Designing a minibinder against rubrerythrin

A phenylalanine near the start of the chain stands out on this helical face of bacterial rubrerythrin, where nonpolar side chains lie among charged and polar ones.

The target sequence is: MNIYQFAMQMEKDGEDFYRRLAAEATVSGLAKIFTLLADEEVKHYAVIVLLSRKEKNPHLAETAILENVKNVFSSMRDEKEQLAIDSTAATISYRKACAIEAASEEFYREKAGQTGDENERRIFSRLAGEEANHLRIMENILEFVSRPEPGNWLENSEWHHLDEY

The starting minibinder, 67 residues long, meets it with two helices: MSEKEEILAEIREEMEKYARKIRDTLEKILNNPDLSDEEIEDLVIEIEGHAFPLGSFMKAFEKVLEQ

Folding the sequences together gives this model.
């Protein structure tokens, strides 16, 4: 066996983690974002399966995750949605998500740098970049829930971080 | 080497990598007695970030053995 079984399991565990966050979220906008993140991990799983089967032309579709998350944040701001979060427990979970995404990015960048296979290098580099975007999304959520006035976070953080994706 | 022995060797190598990352982070806590509570919490969360892929590797190992 090789790294594909491990990468597939890591993506599956990531999907399960985000589905749990979505089910536990008390804010519908955050539940939507966590669902979007979970669905992205399913796409990652699928392309790793293609790599493991040595498909001639494995393809990871372009993602709209950053645009979709930006739209959810905009809707939350426009509706003046207030957070009713147990900030201690939710903050710990969101910090864990950041650490998980950082570890996933590092894993894929390392494997992309170690491979001689062109398909592996291309796909693992794409996966590393997408995990980095997931990290930035989770960092924005963490900053959002840590503010006394939630609307201010969306205005400042959205422009600085989401435009840089 | 049998197929299972090759799998165990690959798993061992990856597990050892993440175990070293965890140990190195834990050593930062043990070797720096003046760390703030916040700094310690950050390092514990870093450990959890390394433990996540380690757990995934263990699950993958169990699935392969069941095949």
């Amino acid at each position: 066996m090789n790294i594909y079984q491990f990468a597939m399991q890591m993506e599956k565990d990531g999907e399960d983690f985000y589905r749990r966050l979505a089910a536990e979220a008390t804010v519908s906008g955050l539940a939507k974002i966590f669902t979007l993140l979970a669905d992205e991990e399913v796409k990652h799983y699928a392309v790793i399966v293609l790599l493991s089967r040595k498909e001639k032309n494995p393809h990871l579709a372009e993602t709209a995750i950053l645009e979709n998350v930006k739209n959810v944040f905009s809707s939350m701001r426009d509706e003046k949605e207030q957070l009713a979060i147990d900030s201690t427990a939710a903050t710990i979970s969101y910090r864990k998500a950041c650490a998980i995404e950082a570890a996933s990015e590092e894993f894929y960048r390392e494997k992309a740098g170690q491979t001689g296979d062109e398909n592996e290098r291309r796909i693992f580099s794409r996966l590393a970049g997408e995990e980095a975007n997931h990290l930035r999304i989770m960092e924005n959520i963490l900053e959002f829930v840590s503010r006394p006035e939630p609307g201010n976070w969306l205005e400042n953080s959205e422009w600085h971080h989401l435009d840089e994706y | 080497m049998s197929e299972k022995e090759e799998i165990l060797a690959e798993i061992r190598e990856e597990m050892e990598k993440y175990a070293r990352k965890i140990r190195d982070t834990l050593e930062k806590i043990l070797n720096n007695p003046d760390l703030s509570d916040e700094e310690i919490e950050d390092l514990v969360i870093e450990i959890e970030g390394h433990a996540f892929p380690l757990g995934s590797f263990m699950k993958a190992f169990e699935k392969v053995l069941e095949q």

All structures and binding effects here are computed, and only experiments could confirm them. Each candidate is made from the best design so far, called the parent sequence, and compared with it.

1. What is the effect of p.Ser56Ala on binding? Negative, by prediction. In the binder's second helix, Ser56 rests against target Gln9 and Met10 and hydrogen bonds to Asp13. Alanine keeps the packing and adds target Phe6, while binder Phe52 reaches Met10, but these gains apparently cannot replace the hydroxyl's hydrogen bond.

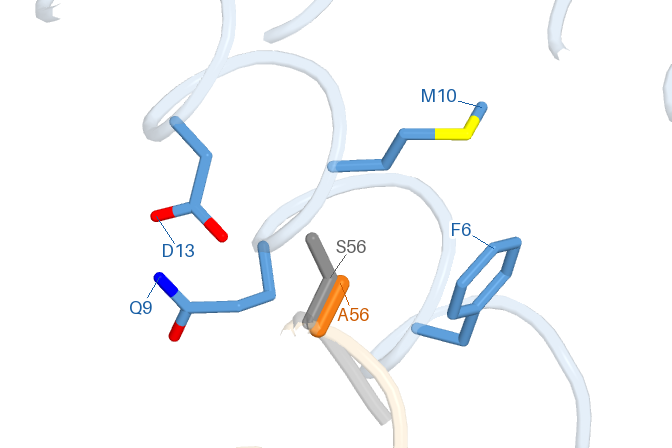
The p.Ser56Ala site, with the old side chain in gray, the new one in orange, and target Phe6, Gln9, Met10 and Asp13 in blue. These views use one predicted model apiece and draw its polar contacts as dashes; the text counts only contacts that most of the models share.

2. How does a candidate with p.Phe52His, p.Phe57Met and p.Lys59His compare with the parent sequence? Its predicted affinity falls short. In the parent, Phe52 covers target Asp13, Gly14 and Ile100, Phe57 meets target Phe6, and Lys59 forms a salt bridge with Asp13. The candidate cannot be placed reliably on the target, so its contacts offer no explanation, and no single mutation can be blamed.

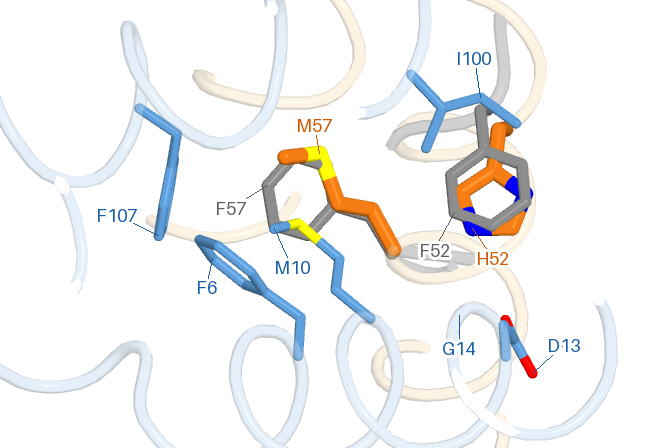
Mutations p.Phe52His and p.Phe57Met, with target Phe6, Met10, Asp13, Gly14, Ile100 and Phe107.

3. Would you agree that p.Ile7Val makes a better binder? No, it is modelled as about equal. Ile7, in the first helix, only grazes target Met1, and the shorter valine sits against Asn2. This exchange near the end of the target chain seems to matter little, and it is not kept.

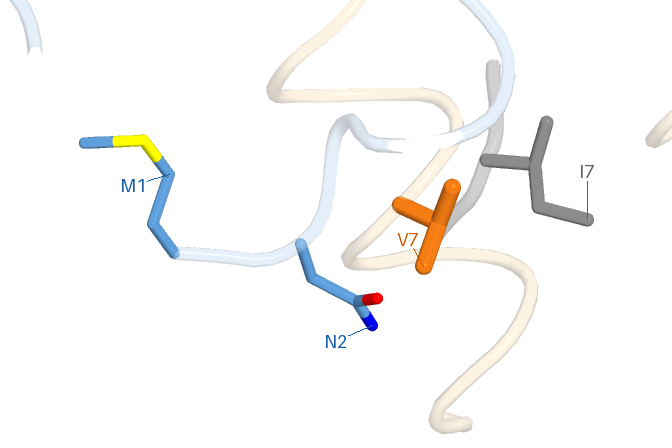
Mutation p.Ile7Val beside target Met1 and Asn2.

4. Does p.Lys59Asn strengthen or weaken the complex? It is predicted to weaken it. Binder Lys59 lies along target Gln9 and Asp13, pairing its positive charge with the aspartate. Shorter, neutral asparagine retains only the Gln9 contact, which suggests that the salt bridge matters.

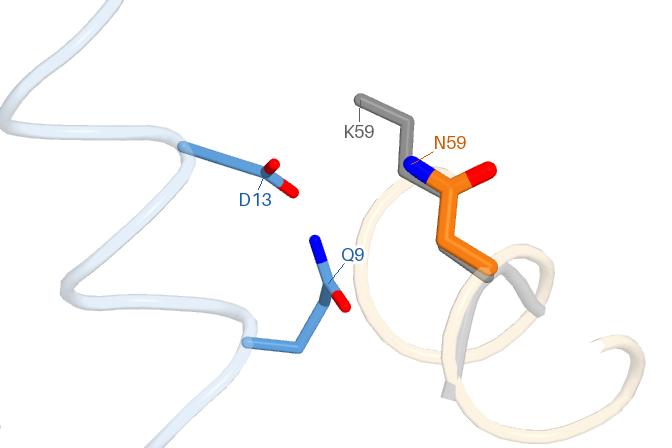
Mutation p.Lys59Asn with target Gln9 and Asp13.

5. Is p.Glu10Thr harmful or helpful to the complex? Helpful, in the computed comparison. Glu10, in the first helix, hydrogen bonds to the backbone of target Asn2. Threonine bonds to the backbone of Met1 instead and also nestles against that residue. Its hydroxyl and methyl groups may suit this spot by combining polar and nonpolar contact at short range. This candidate becomes the parent sequence.

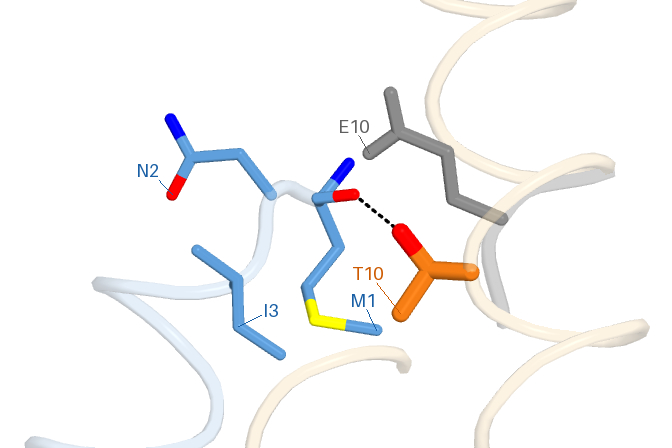
Mutation p.Glu10Thr with target Met1, Asn2 and Ile3.

6. Is binding preserved with p.Glu6Arg, p.Lys17Arg and p.Phe57Tyr together? No, it is predicted to fall sharply. In the parent, binder Glu6 touches target Met1 and Asn2, Lys17 pairs with target Glu110, and Phe57 meets target Met1 and Phe6. No dependable bound arrangement emerges for the candidate, so the charge reversal, the bulkier positive group and the added hydroxyl cannot be judged separately.

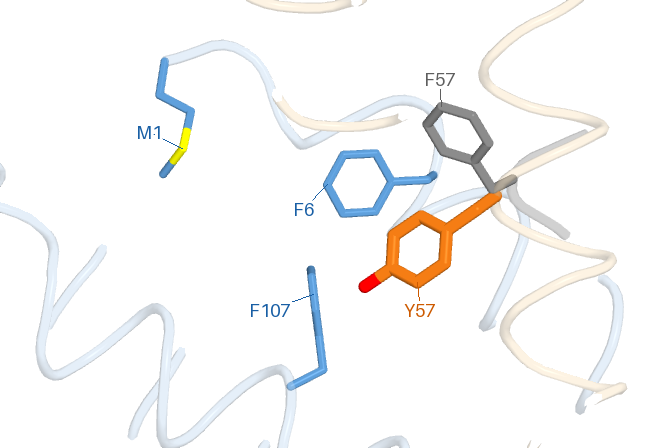
Mutation p.Phe57Tyr with target Met1, Phe6 and Phe107.

7. What is the predicted effect of p.Lys59Glu on binding? Negative. Glutamate still touches target Gln9 but loses the packing and salt bridge with Asp13, and a new contact between binder Val64 and target Gln5 does not compensate. As with asparagine, the likely cost is leaving the aspartate without its positive partner.

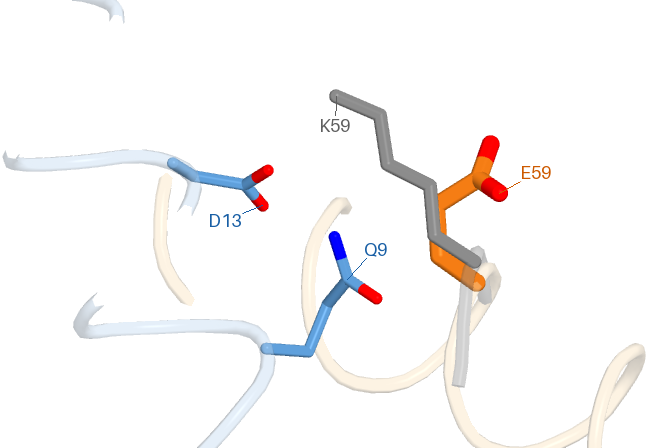
Mutation p.Lys59Glu beside target Gln9 and Asp13.

8. How does the affinity of a candidate carrying p.Ala60Gln, p.Phe61Leu and p.Lys63Arg compare with the parent's? It is expected to be lower. Ala60 touches target Met1 and Gln9, whereas glutamine spreads over Gln5, Phe6 and Gln9, hydrogen bonding to Gln9 and the Gln5 backbone. Binder position 61 loses a faint contact with Met1, and Arg63 keeps the lysine's hydrogen bond to Gln9. Elsewhere, binder Phe57 gains target Ile3, binder Phe52 loses target Phe17, and binder Lys17 approaches the similarly charged target Lys111. This candidate alone cannot show which mutation is responsible.

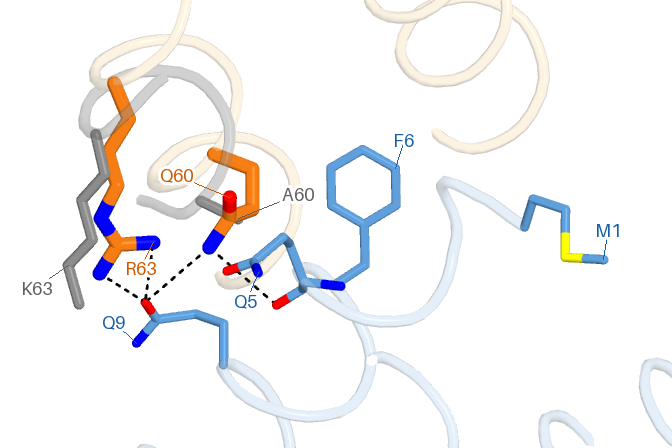
Mutations p.Ala60Gln and p.Lys63Arg with target Met1, Gln5, Phe6 and Gln9.

9. Suppose someone claims that p.Ala60Gln alone improves on the parent sequence: should you agree? No, it is computed to bind worse. Glutamine again lies against target Gln5, Phe6 and Gln9 and hydrogen bonds to Gln9, and binder Lys17 again nears target Lys111. The larger side chain may nudge the binder into a less favorable position, so extra contacts need not mean a better fit.

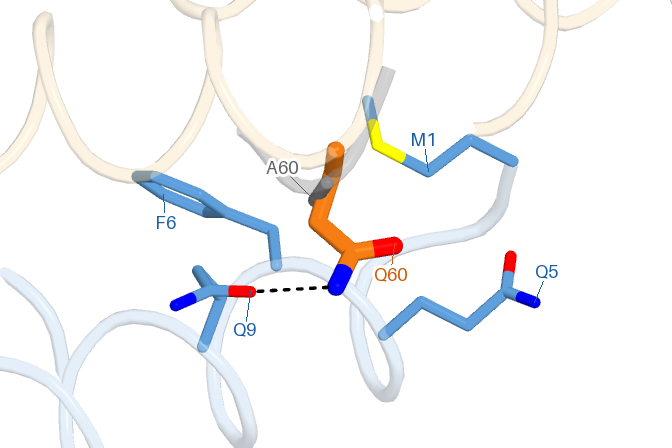
Mutation p.Ala60Gln with target Met1, Gln5, Phe6 and Gln9.

10. Is the complex stronger or weaker with p.Asp42Ser? Neither, by prediction. Asp42, in the second helix, forms a salt bridge with target Arg95, and serine substitutes a hydrogen bond to the same residue. A neutral polar partner seems adequate here, but the parent sequence stays as it is.

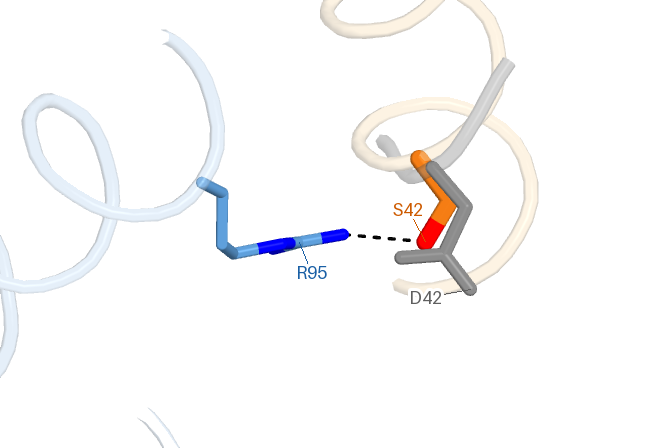
Mutation p.Asp42Ser beside target Arg95.

11. Do p.Glu3Lys, p.Ile7Glu and p.Phe61Trp together help or harm the complex? The modelled effect is roughly neutral. Binder Lys3 brushes target Asn2, where glutamate has no lasting contact. Glu7 trades isoleucine's light touch on target Met1 for packing against Asn2 and Gln5, while Trp61 loses the phenylalanine's slight contact with Met1. Binder Val64 gains target Gln5, and binder Lys17 nears the like charge of target Lys111. These effects may be small or may cancel, and no mutation is kept.

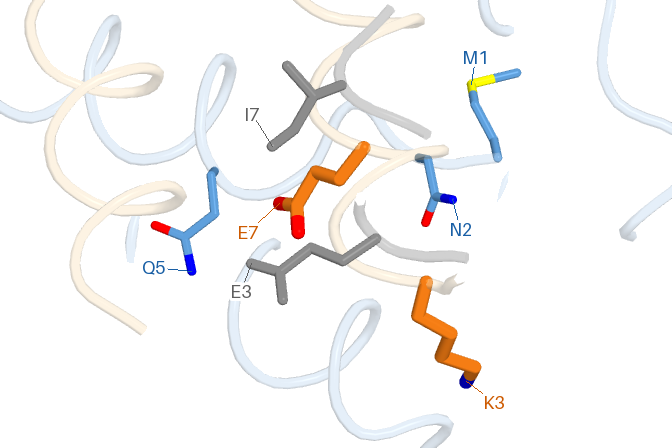
Mutations p.Ile7Glu and p.Glu3Lys with target Met1, Asn2 and Gln5.

12. Is binding preserved with p.Phe57Ala? Preserved and greatly improved, the prediction says. Phe57, in the second helix, contacts target Met1 and Phe6, and alanine keeps only Phe6. Yet binder Thr10 now reaches target Ile3, and binder Val64 reaches target Gln5. A plausible reading is that the bulky ring props the surfaces apart, while a methyl group lets both helices settle. This candidate becomes the parent sequence.

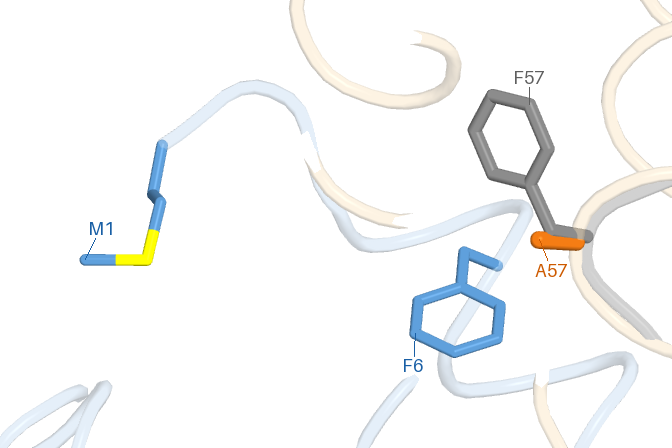
Mutation p.Phe57Ala with target Met1 and Phe6.

13. What effect does p.Ala57Ile have on binding? A negative one, as computed. Both side chains touch target Phe6, so the contacts alone do not explain the difference. Branched isoleucine may bring back the crowding suspected with phenylalanine.

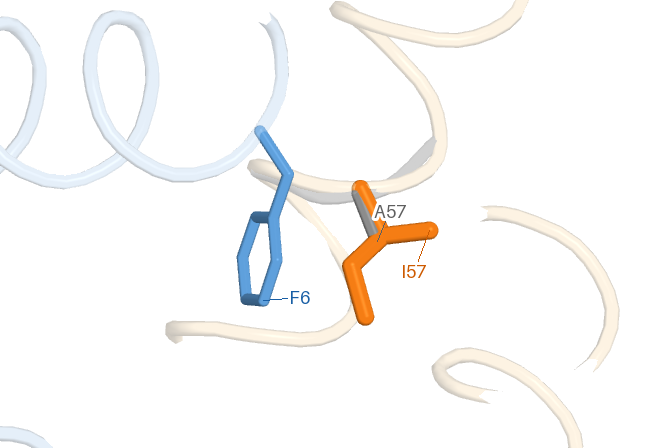
Mutation p.Ala57Ile beside target Phe6.

14. How does p.Ala57Ser measure up to the parent sequence? It matches it closely in predicted affinity. Serine is nearly as small as alanine and keeps the contact with target Phe6, suggesting that size matters more than polarity here. Alanine is retained.

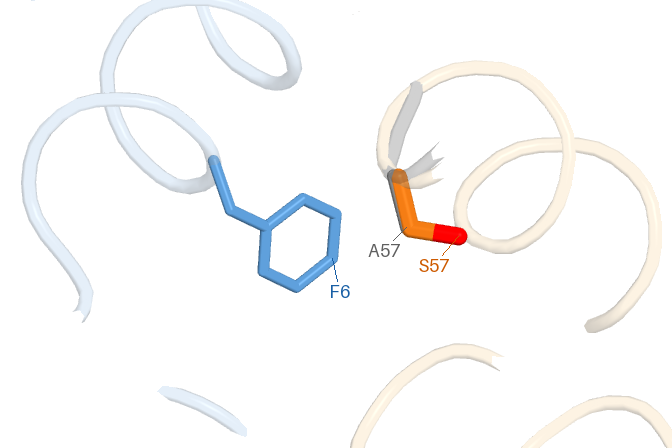
Mutation p.Ala57Ser beside target Phe6.

15. Is it fair to call the p.Pro53Tyr candidate a better binder? No, it is predicted to be about equal. Pro53, in the second helix, only skims target Phe6, Met10 and Ala103. Tyrosine presses against Met10, Ile100, Ala103 and Ser104 and hydrogen bonds to the Ile100 backbone, while binder Glu14 gains target Ile3. However, binder Glu48 and Ala60 lose their packing with target Lys96 and Gln5, respectively. Gains and losses may balance, and proline stays.

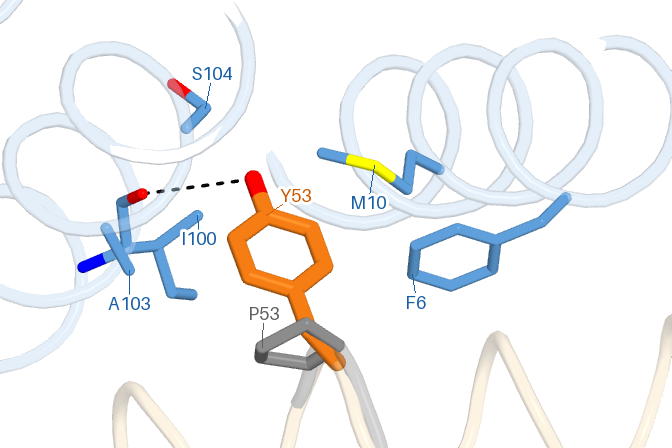
Mutation p.Pro53Tyr with target Phe6, Met10, Ile100, Ala103 and Ser104.

16. Do p.Ile45Tyr, p.His50Tyr and p.Pro53Leu strengthen or weaken the complex? Together they are predicted to strengthen it. Along the second helix, position 45 shifts from target Ile92 and Arg95 to Arg95 and Lys96. Tyr50 touches target Ala103 and hydrogen bonds to Glu106, where histidine has no stable contact. Leu53 turns proline's glancing contacts with target Phe6, Met10 and Ala103 into firmer packing, and leucine generally suits a helix better. Binder Glu14, Lys17 and Ala60 gain packing with target Ile3, Glu110 and Gln9, respectively, while binder Glu48 and Ala60 lose it with Lys96 and Gln5. Fuller coverage of the target may explain the gain, though no one mutation can take the credit. All three are kept.

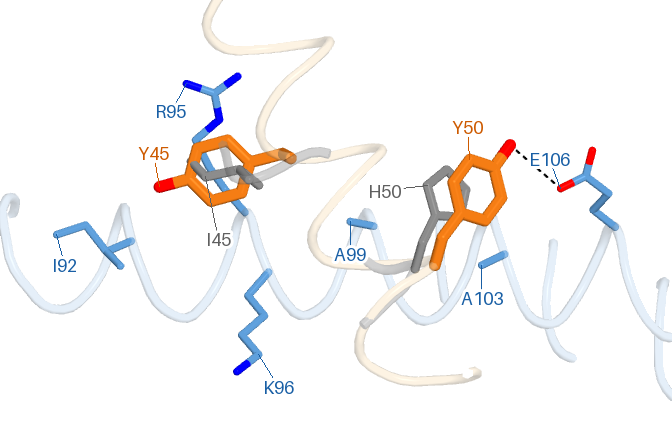
Mutations p.Ile45Tyr and p.His50Tyr with target Ile92, Arg95, Lys96, Ala99, Ala103 and Glu106.

The best design overall carries p.Glu10Thr, p.Ile45Tyr, p.His50Tyr, p.Pro53Leu and p.Phe57Ala. Its interface is modelled with confidence, and it is predicted to bind far better than the starting design.

Its sequence is: MSEKEEILATIREEMEKYARKIRDTLEKILNNPDLSDEEIEDLVYEIEGYAFLLGSAMKAFEKVLEQ

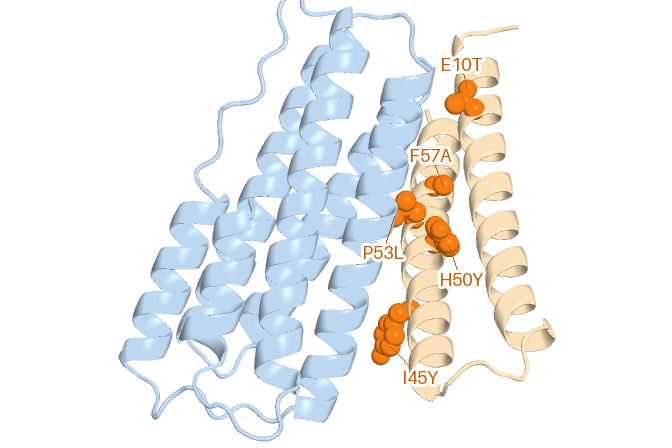
The whole final complex, with the target in pale blue, the binder in pale orange, and side chains that differ from the start as orange spheres.

What does this target want from a binder? The predictions favor a second helix that fits closely around target Phe6 and Met10, with alanine or serine at binder position 57 and alanine rather than glutamine at 60. Target Asp13 is best served by the hydroxyl of binder Ser56 and the positive charge of Lys59. Binder Phe52 covers the neighboring target Gly14, Phe17 and Ile100, although it is never changed alone. Nonpolar Leu53 and aromatic Tyr45 and Tyr50 are favored as a set.

Around this center, the predictions favor threonine at binder position 10, against the start of the target chain. The final model also keeps complementary charges, pairing binder Glu14, Lys17 and Lys21 with target Lys111, Glu110 and Glu106, respectively, and binder Glu41 and Asp42 with target Arg95, though serine does about as well at 42. The changes to avoid, by these predictions, are added bulk at 57 or 60 and the removal of either polar partner of target Asp13.